Nanobody design against a Bradyrhizobium right-handed beta helix domain-containing protein

A loop glutamate marks this site on the Bradyrhizobium right-handed beta helix domain-containing protein: the starting nanobody hydrogen-bonds to it through both backbone and side chain.

Target sequence, possibly a single domain: MTITRPGAVIENVIINGTLSVKAANVTIKNCIIQNFGWWGIEGEGAANLRIENCDIIGPGAKAASNSAILGSGTFVGNDIRGVTIGIQTTDGASTIRDNYIHDLASGVADPHYDGITVLGRQNQVVIEHNTISVPNDHGTAAVFIKNDFGPIDDVVVRNNLMYGDPSYAMYVAAITPNGTITNVVIENNYIERGAYGYIAVENSKPIIRNNVEWNNHVDPIPYPR

Starting nanobody: QVQLVESGGGLVQPGGRLRLSCAASGFTFGGYIMQWYRQSPGTERELVAAISPLGKIKDYGDSVKGRFTISRDNAKTTVYLEMNSLKPEDTATYYCSARFGFDEYWGRGTQVTVSS

This is the structural model for those sequences.
């Protein structure tokens, strides 16, 4: 299904297959998106995209690596499962709030198991009050901030629950020559330790404060070395 | 097995045009950022162009802006570089690269020579 009408509202429907958004100011709400291949919602380049209270259900263990949402915008209150990557945001601003990302796909040939990724060329990204589970064997992260596509500035990750057994619950990794990662704040999250630690930091200087161990809600997490 | 195979390089006169192709296999192509890099002897490898997973967002090195165009065809798992108004300083080996976080794949490169 392809949306080409600016300001369109898609609501209260079941969509079988990929939903491609090719217009500004589109709202998708109270929908079920299912039976898609690589992408649930293709929203790259769609200005002011809103995705609210949707169930986005990936094909599960039969899928190649895929993502429920690709794009920038406001993504609120969604239930996302059966994909390898929950939400991929790139280029511009995003608010990612109140989502439940869980039961990621397993057994795919080229696995990237991530809750939320920030791909680069971005500013003004807020990731708050999400529940993100990555219990997958060979899982990478609940939140992966990376400069794959360009510089990143002004990212706040706050009041999230991140659990499961990925390599790290979070990465803040400037591992390419494609720009810097600056002004990242990671605060007031409940975090379960991944296989190698809580937060991996590479070539970046995030402010990390007031994050606590998920299992006891009391112990502060250690700062990355 | 991951493969990136560049083609379309060659010898061209200044002001000329070339189109490079990079055919990809062995990974989920549509999920990756695709890039072109170049390197000449005695220099560091430099980013020429990058393209987002759906091809809607493109970025270029300052030295090639306005002259080069990156594109991709996800159905054919191929990325392209259209090179116009070529200059002698564009002489280099051009490499196709695919990236998703820590996963990075490279082609073997194709030679572009801009000379009279």
């Amino acid at each position: 299904m392809t949306i080409t009408r600016p300001g369109a509202v898609i609501e209260n429907v079941i969509i079988n297959g990929t939903l491609s958004v090719k217009a500004a100011n589109v709202t998708i709400k109270n929908c079920i998106i299912q039976n898609f291949g690589w992408w649930g919602i293709e929203g790259e380049g769609a200005a002011n995209l809103r995705i609210e209270n949707c169930d986005i259900i990936g094909p599960g263990a039969k899928a190649a690596s895929n993502s429920a949402i690709l794009g920038s915008g406001t993504f609120v209150g969604n239930d996302i499962r059966g994909v390898t990557i929950g939400i991929q945001t790139t280029d511009g601003a995003s608010t990612i709030r109140d989502n439940y990302i869980h039961d990621l796909a397993s057994g795919v040939a080229d696995p990237h198991y991530d809750g939320i990724t920030v791909l680069g060329r971005q500013n003004q990204v807020v990731i708050e009050h999400n529940t993100i589970s990555v219990p997958n064997d060979h899982g990478t992260a609940a939140v992966f901030i990376k400069n794959d596509f360009g510089p990143i500035d002004d990212v706040v990750v706050r009041n999230n629950l991140m659990y499961g057994d990925p390599s790290y619950a979070m990465y803040v990794a400037a591992i390419t020559p494609n720009g810097t990662i600056t002004n990242v704040v990671i605060e007031n999250n409940y975090i379960e330790r991944g296989a190698y630690g809580y937060i991996a930091v590479e070539n970046s200087k995030p402010i990390i404060r007031n994050n606590v161990e998920w299992n006891n809600h009391v112990d502060p997490i250690p700062y990355p070395r | 097995q991951v493969q990136l195979v560049e083609s379309g390089g060659g010898l061209v006169q200044p002001g000329g045009r070339l189109r490079l192709s990079c055919a990809a296999s062995g990974f989920t192509f549509g999920g990756y950022i695709m890039q072109w890099y170049r390197q000449s002897p005695g220099t560091e490898r430099e980013l020429v162009a990058a393209i987002s997973p759906l091809g809607k967002i493109k970025d270029y090195g300052d030295s090639v802006k306005g002259r080069f165009t990156i594109s991709r065809d996800n159905a054919k798992t191929t990325v392209y570089l259209e090179m116009n108004s070529l200059k002698p300083e564009d002489t280099a080996t051009y490499y196709c690269s695919a990236r998703f976080g820590f996963d990075e794949y490279w082609g073997r490169g194709t030679q572009v020579t801009v000379s009279s």

Numbering is sequential along each chain and follows no antibody scheme. The glutamate is target E44, met by binder S52, L54 and K56 in CDR2, the second binding loop. CDR1 touches target W38, D110 and F149, while CDR3 reaches target H112, F144 and Y171. All structures here, and all gains, losses and ties in binding, are computed rather than measured.

Step 1. Compared with the starting design, the variant with S to G at position 52 ranks far lower for predicted binding. The serine hydrogen-bonds to target E44 and rests against F149. Glycine has no side chain for either job and may loosen CDR2, although the variant has no reliable bound model to confirm this.

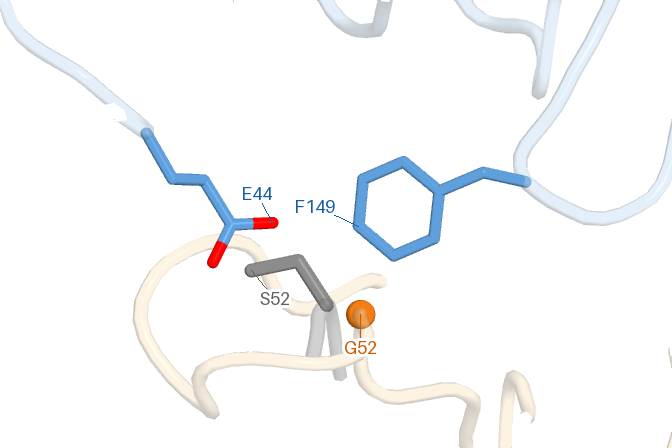
S to G at position 52 beside target E44 and F149, with the old side chain gray, the new residue orange and the target's residues blue. These views use one predicted model apiece and draw its polar contacts as dashes; the description keeps to bonds found in a majority of the models.

Step 2. Together, T to I at position 28 and R to N at position 99 are predicted to be highly detrimental to binding. In CDR1, T28 touches target W38 and S65, and in CDR3, R99 lies against target D148 and T176. The variant cannot be placed with confidence, and this step cannot separate the two substitutions.

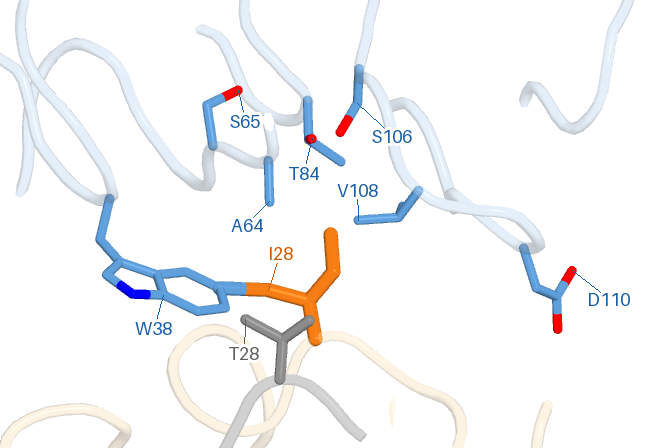
T to I at position 28, near target W38, S65 and D110.

Step 3. For R to S at position 99 alone, predicted affinity is far below that of the starting design. Again no dependable complex emerges. Serine lacks arginine's reach and the positive charge that may suit acidic target D148. Losing the arginine could therefore explain step 2 as well.

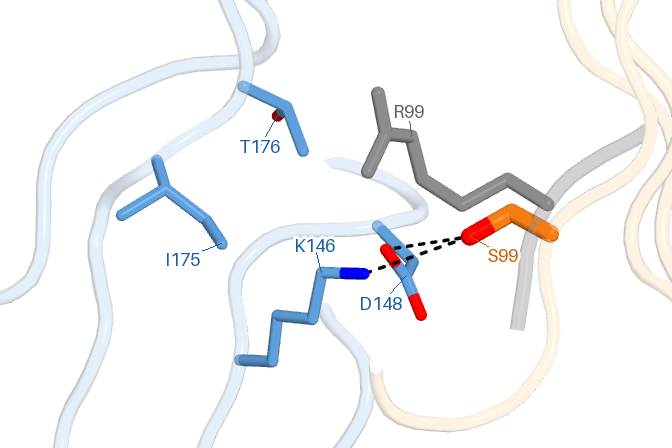
R to S at position 99, near target D148 and T176.

Step 4. With G to P at position 30 and F to L at position 102, the binder is predicted to outbind the starting design. Proline settles against target W38, which glycine only grazes, and may stiffen CDR1. In CDR3, leucine keeps target F144 and Y171, trading I175 and E202 for T140. Binder I33 also gains target L119, and the backbone of binder F100 bonds to target H112. Neither substitution can be credited alone, and both carry forward.

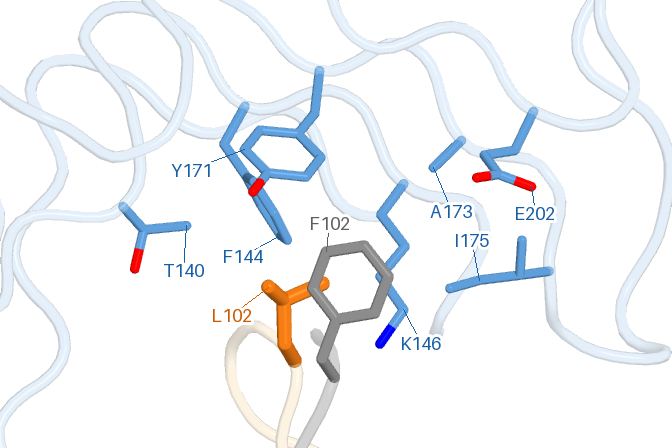
F to L at position 102, among target T140, F144, Y171 and I175.

Step 5. Against the best design so far, the variant with I to N at position 51 ranks about equally for predicted binding. Either CDR2 residue only brushes target F149, which may be why polarity matters little here. Isoleucine stays.

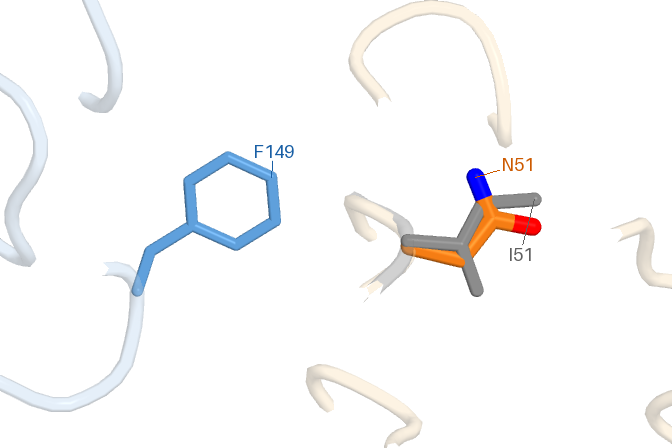
I to N at position 51, near target F149.

Step 6. G to I at position 31 is expected to be neutral for binding. This CDR1 position gains a backbone hydrogen bond to target Q88, and binder P30 reaches target W39, but binder T28 loses packing against target W38 and D110. Gains and losses may cancel, and glycine stays.

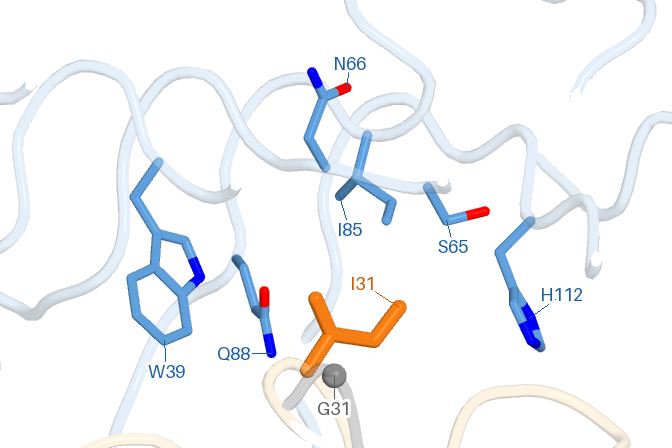
G to I at position 31, near target W39, Q88 and H112.

Step 7. For I to E at position 33, computed affinity is far below that of the best design so far. This CDR1 isoleucine sits against target L119, D148 and F149. The variant has no trustworthy pose, but glutamate would presumably put a negative charge beside two hydrophobic residues and another acid.

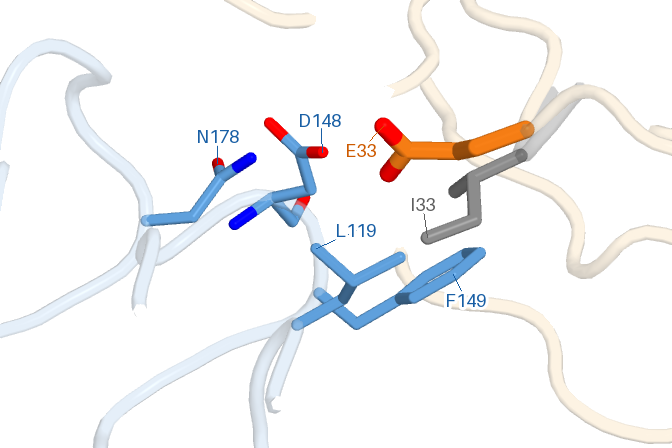
I to E at position 33, near target L119, D148 and F149.

Step 8. With S to D at position 52, the binder is predicted to fall far short of the best design so far. Its placement is uncertain. Serine can donate a hydrogen bond to target E44, whereas charged aspartate cannot and would probably repel it. Like step 1, this suggests that the hydroxyl matters.

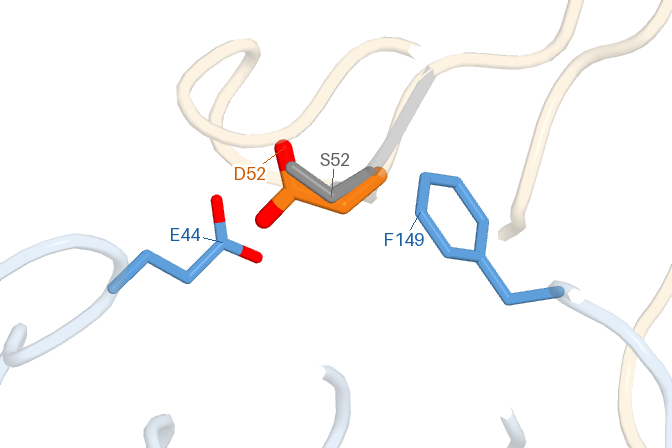
S to D at position 52, with the variant laid onto the earlier design's pose beside target E44 and F149.

Step 9. The variant with P to L at position 53 ranks higher for predicted binding than the best design so far. Leucine keeps the contact with target W39, adds L70 and makes a backbone hydrogen bond to E44. Proline lacks a backbone NH, so the gain plausibly combines a new donor with extra hydrophobic packing. The substitution carries forward.

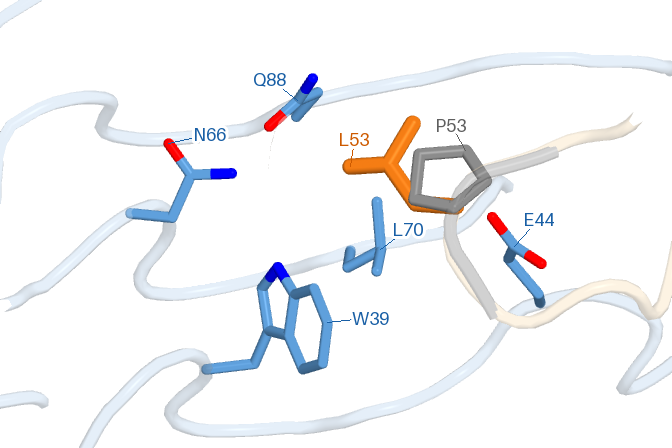
P to L at position 53, near target W39, E44 and L70.

Step 10. K to S at position 56 is predicted to be neutral for binding. Serine keeps the backbone bond to target E44 and adds one through its side chain, while binder D59 loses a salt bridge to target R121. The exchange seems about even, and lysine stays.

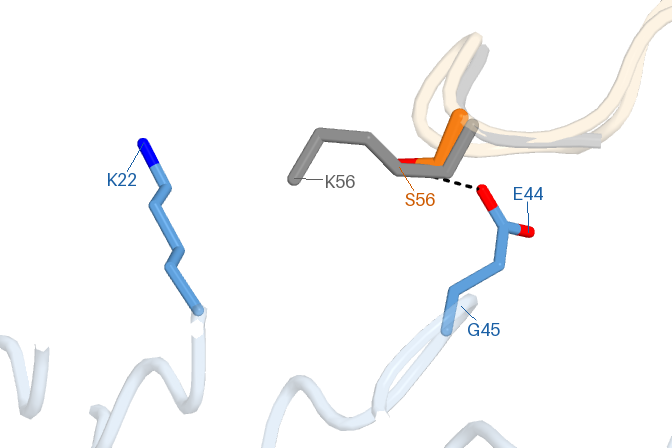
K to S at position 56, near target K22, E44 and G45.

Step 11. For G to K at position 101, modelled affinity is far lower than for the best design so far. The lysine keeps glycine's backbone bond to target K146, contacts I85, H112 and F144, and forms a salt bridge with D114. However, binder T28 and Y32 lose hydrogen bonds to target D110. Fitting a long side chain into CDR3 may pull CDR1 out of position.

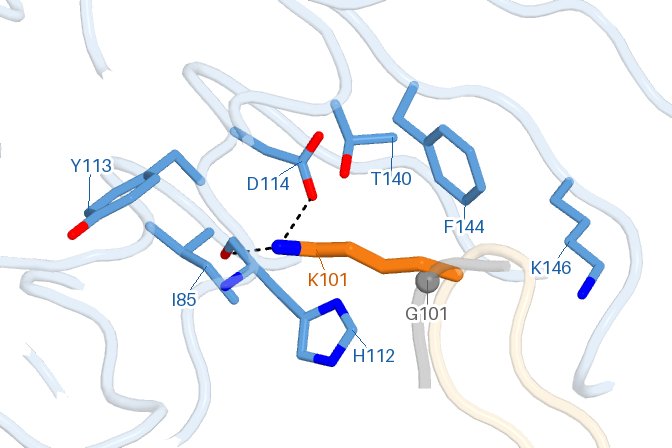
G to K at position 101, among target I85, H112, D114 and F144.

Step 12. With L to A at position 54, the binder is expected to outbind the best design so far. Alanine gives up target L70 but retains W39, E42 and the backbone bond to E44. Binder K56 now touches target K22 and E42 and bonds to the backbone of target V21, though CDR1 sheds some contacts. The smaller side chain may let CDR2 seat more closely, and it carries forward.

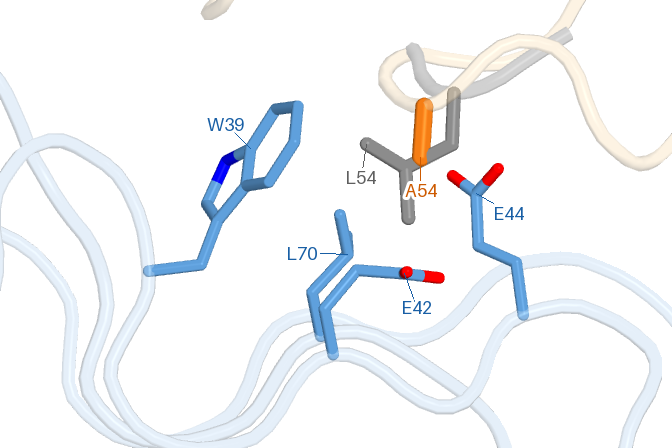
L to A at position 54, near target W39, E42, E44 and L70.

Step 13. The variant with T to S at position 28 ranks about level with the best design so far for predicted binding. Serine keeps the contacts with target D110, touches A64 and bonds to the backbone of S65. The contacts do not explain why these additions bring no benefit. Threonine stays.

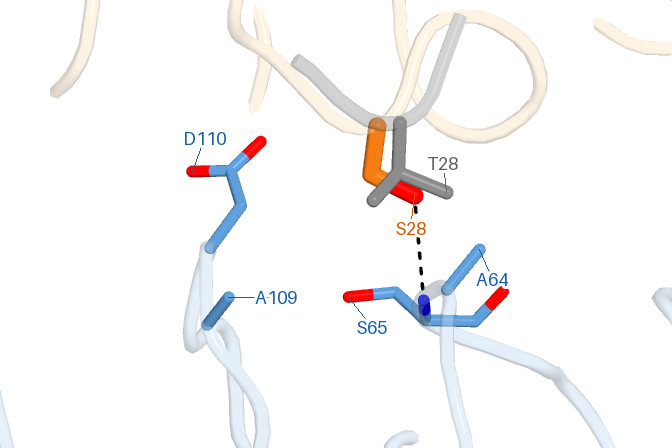
T to S at position 28, near target A64, S65 and D110.

Step 14. I to L at position 57 is expected to leave binding about unchanged. Both isomers lie against target E44, D91 and F149, with leucine exchanging G45 for T90, while binder S52 slips off target F149. Similar bulk appears to serve equally well, and isoleucine stays.

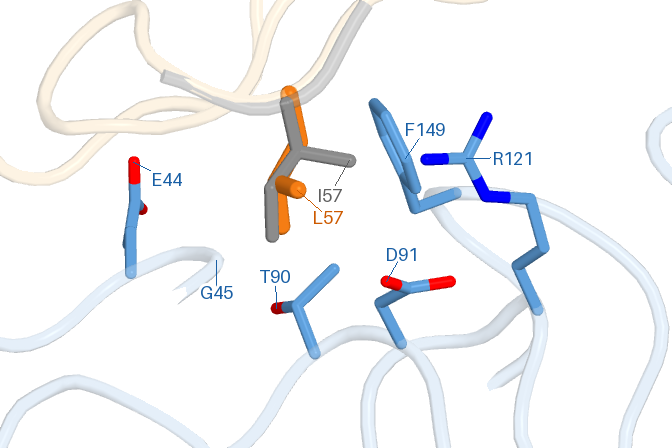
I to L at position 57, near target E44, T90, D91 and F149.

Step 15. For A to I at position 54, predicted affinity is lower than for the best design so far. Isoleucine recovers target L70, but binder K56 loses target V21, K22 and E42. This largely reverses step 12, supporting the inference that bulk here keeps K56 from its partners. Alanine stays.

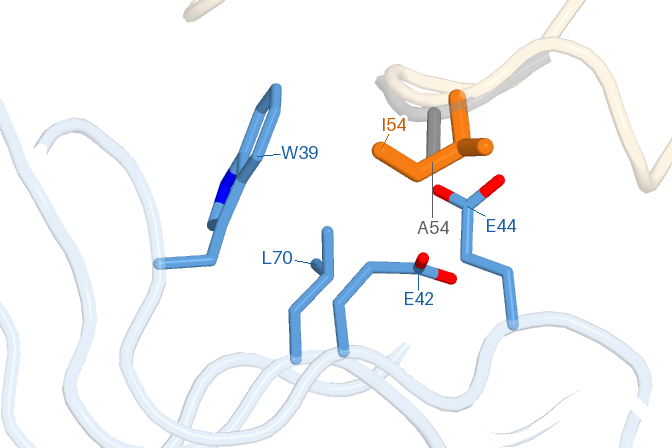
A to I at position 54, near target W39, E42, E44 and L70.

Step 16. With T to S at position 28 and I to V at position 33, the binder is predicted to roughly match the best design so far. Serine repeats its contacts from step 13. Valine loses target L119 but keeps D148 and F149, so a shorter hydrophobic residue seems tolerable where glutamate is not. Neither substitution is kept.

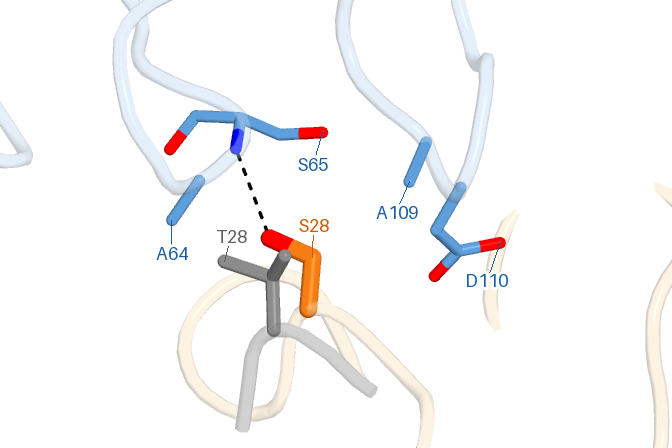
T to S at position 28, near target A64, S65, A109 and D110.

The best design overall comes from step 12 and ranks far above the start for predicted binding. It differs from the start by carrying P30, L53, A54 and L102.

Final nanobody: QVQLVESGGGLVQPGGRLRLSCAASGFTFPGYIMQWYRQSPGTERELVAAISLAGKIKDYGDSVKGRFTISRDNAKTTVYLEMNSLKPEDTATYYCSARFGLDEYWGRGTQVTVSS

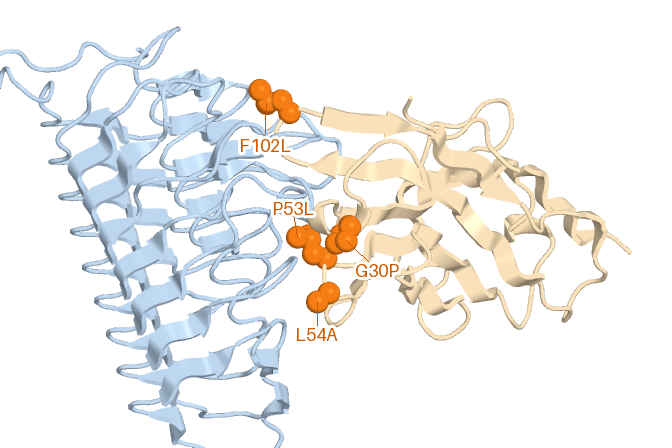
The whole final complex, with the target pale blue, the binder pale orange and the side chains that differ from the start as orange spheres.

The predictions favor a CDR2 that surrounds target E44 with hydrogen bonds, from the hydroxyl of binder S52 and the backbone of positions 53 to 56. Leucine suits position 53, offering a backbone NH and reaching target L70. Position 54 favors small alanine, apparently because binder K56 can then extend to target V21, K22 and E42. Aliphatic side chains at positions 33 and 57 suit target F149.

In the other loops, the predictions favor keeping binder R99 against target D148, glycine at position 101, and the bonds from binder T28 and Y32 to target D110. Binder P30, on target W38, and binder L102, on target F144 and Y171, are supported only as a pair. They disfavor acids at positions 33 and 52, glycine at 52, a short side chain at 99, and bulk at 54 or 101, where new contacts come at the expense of others across the interface.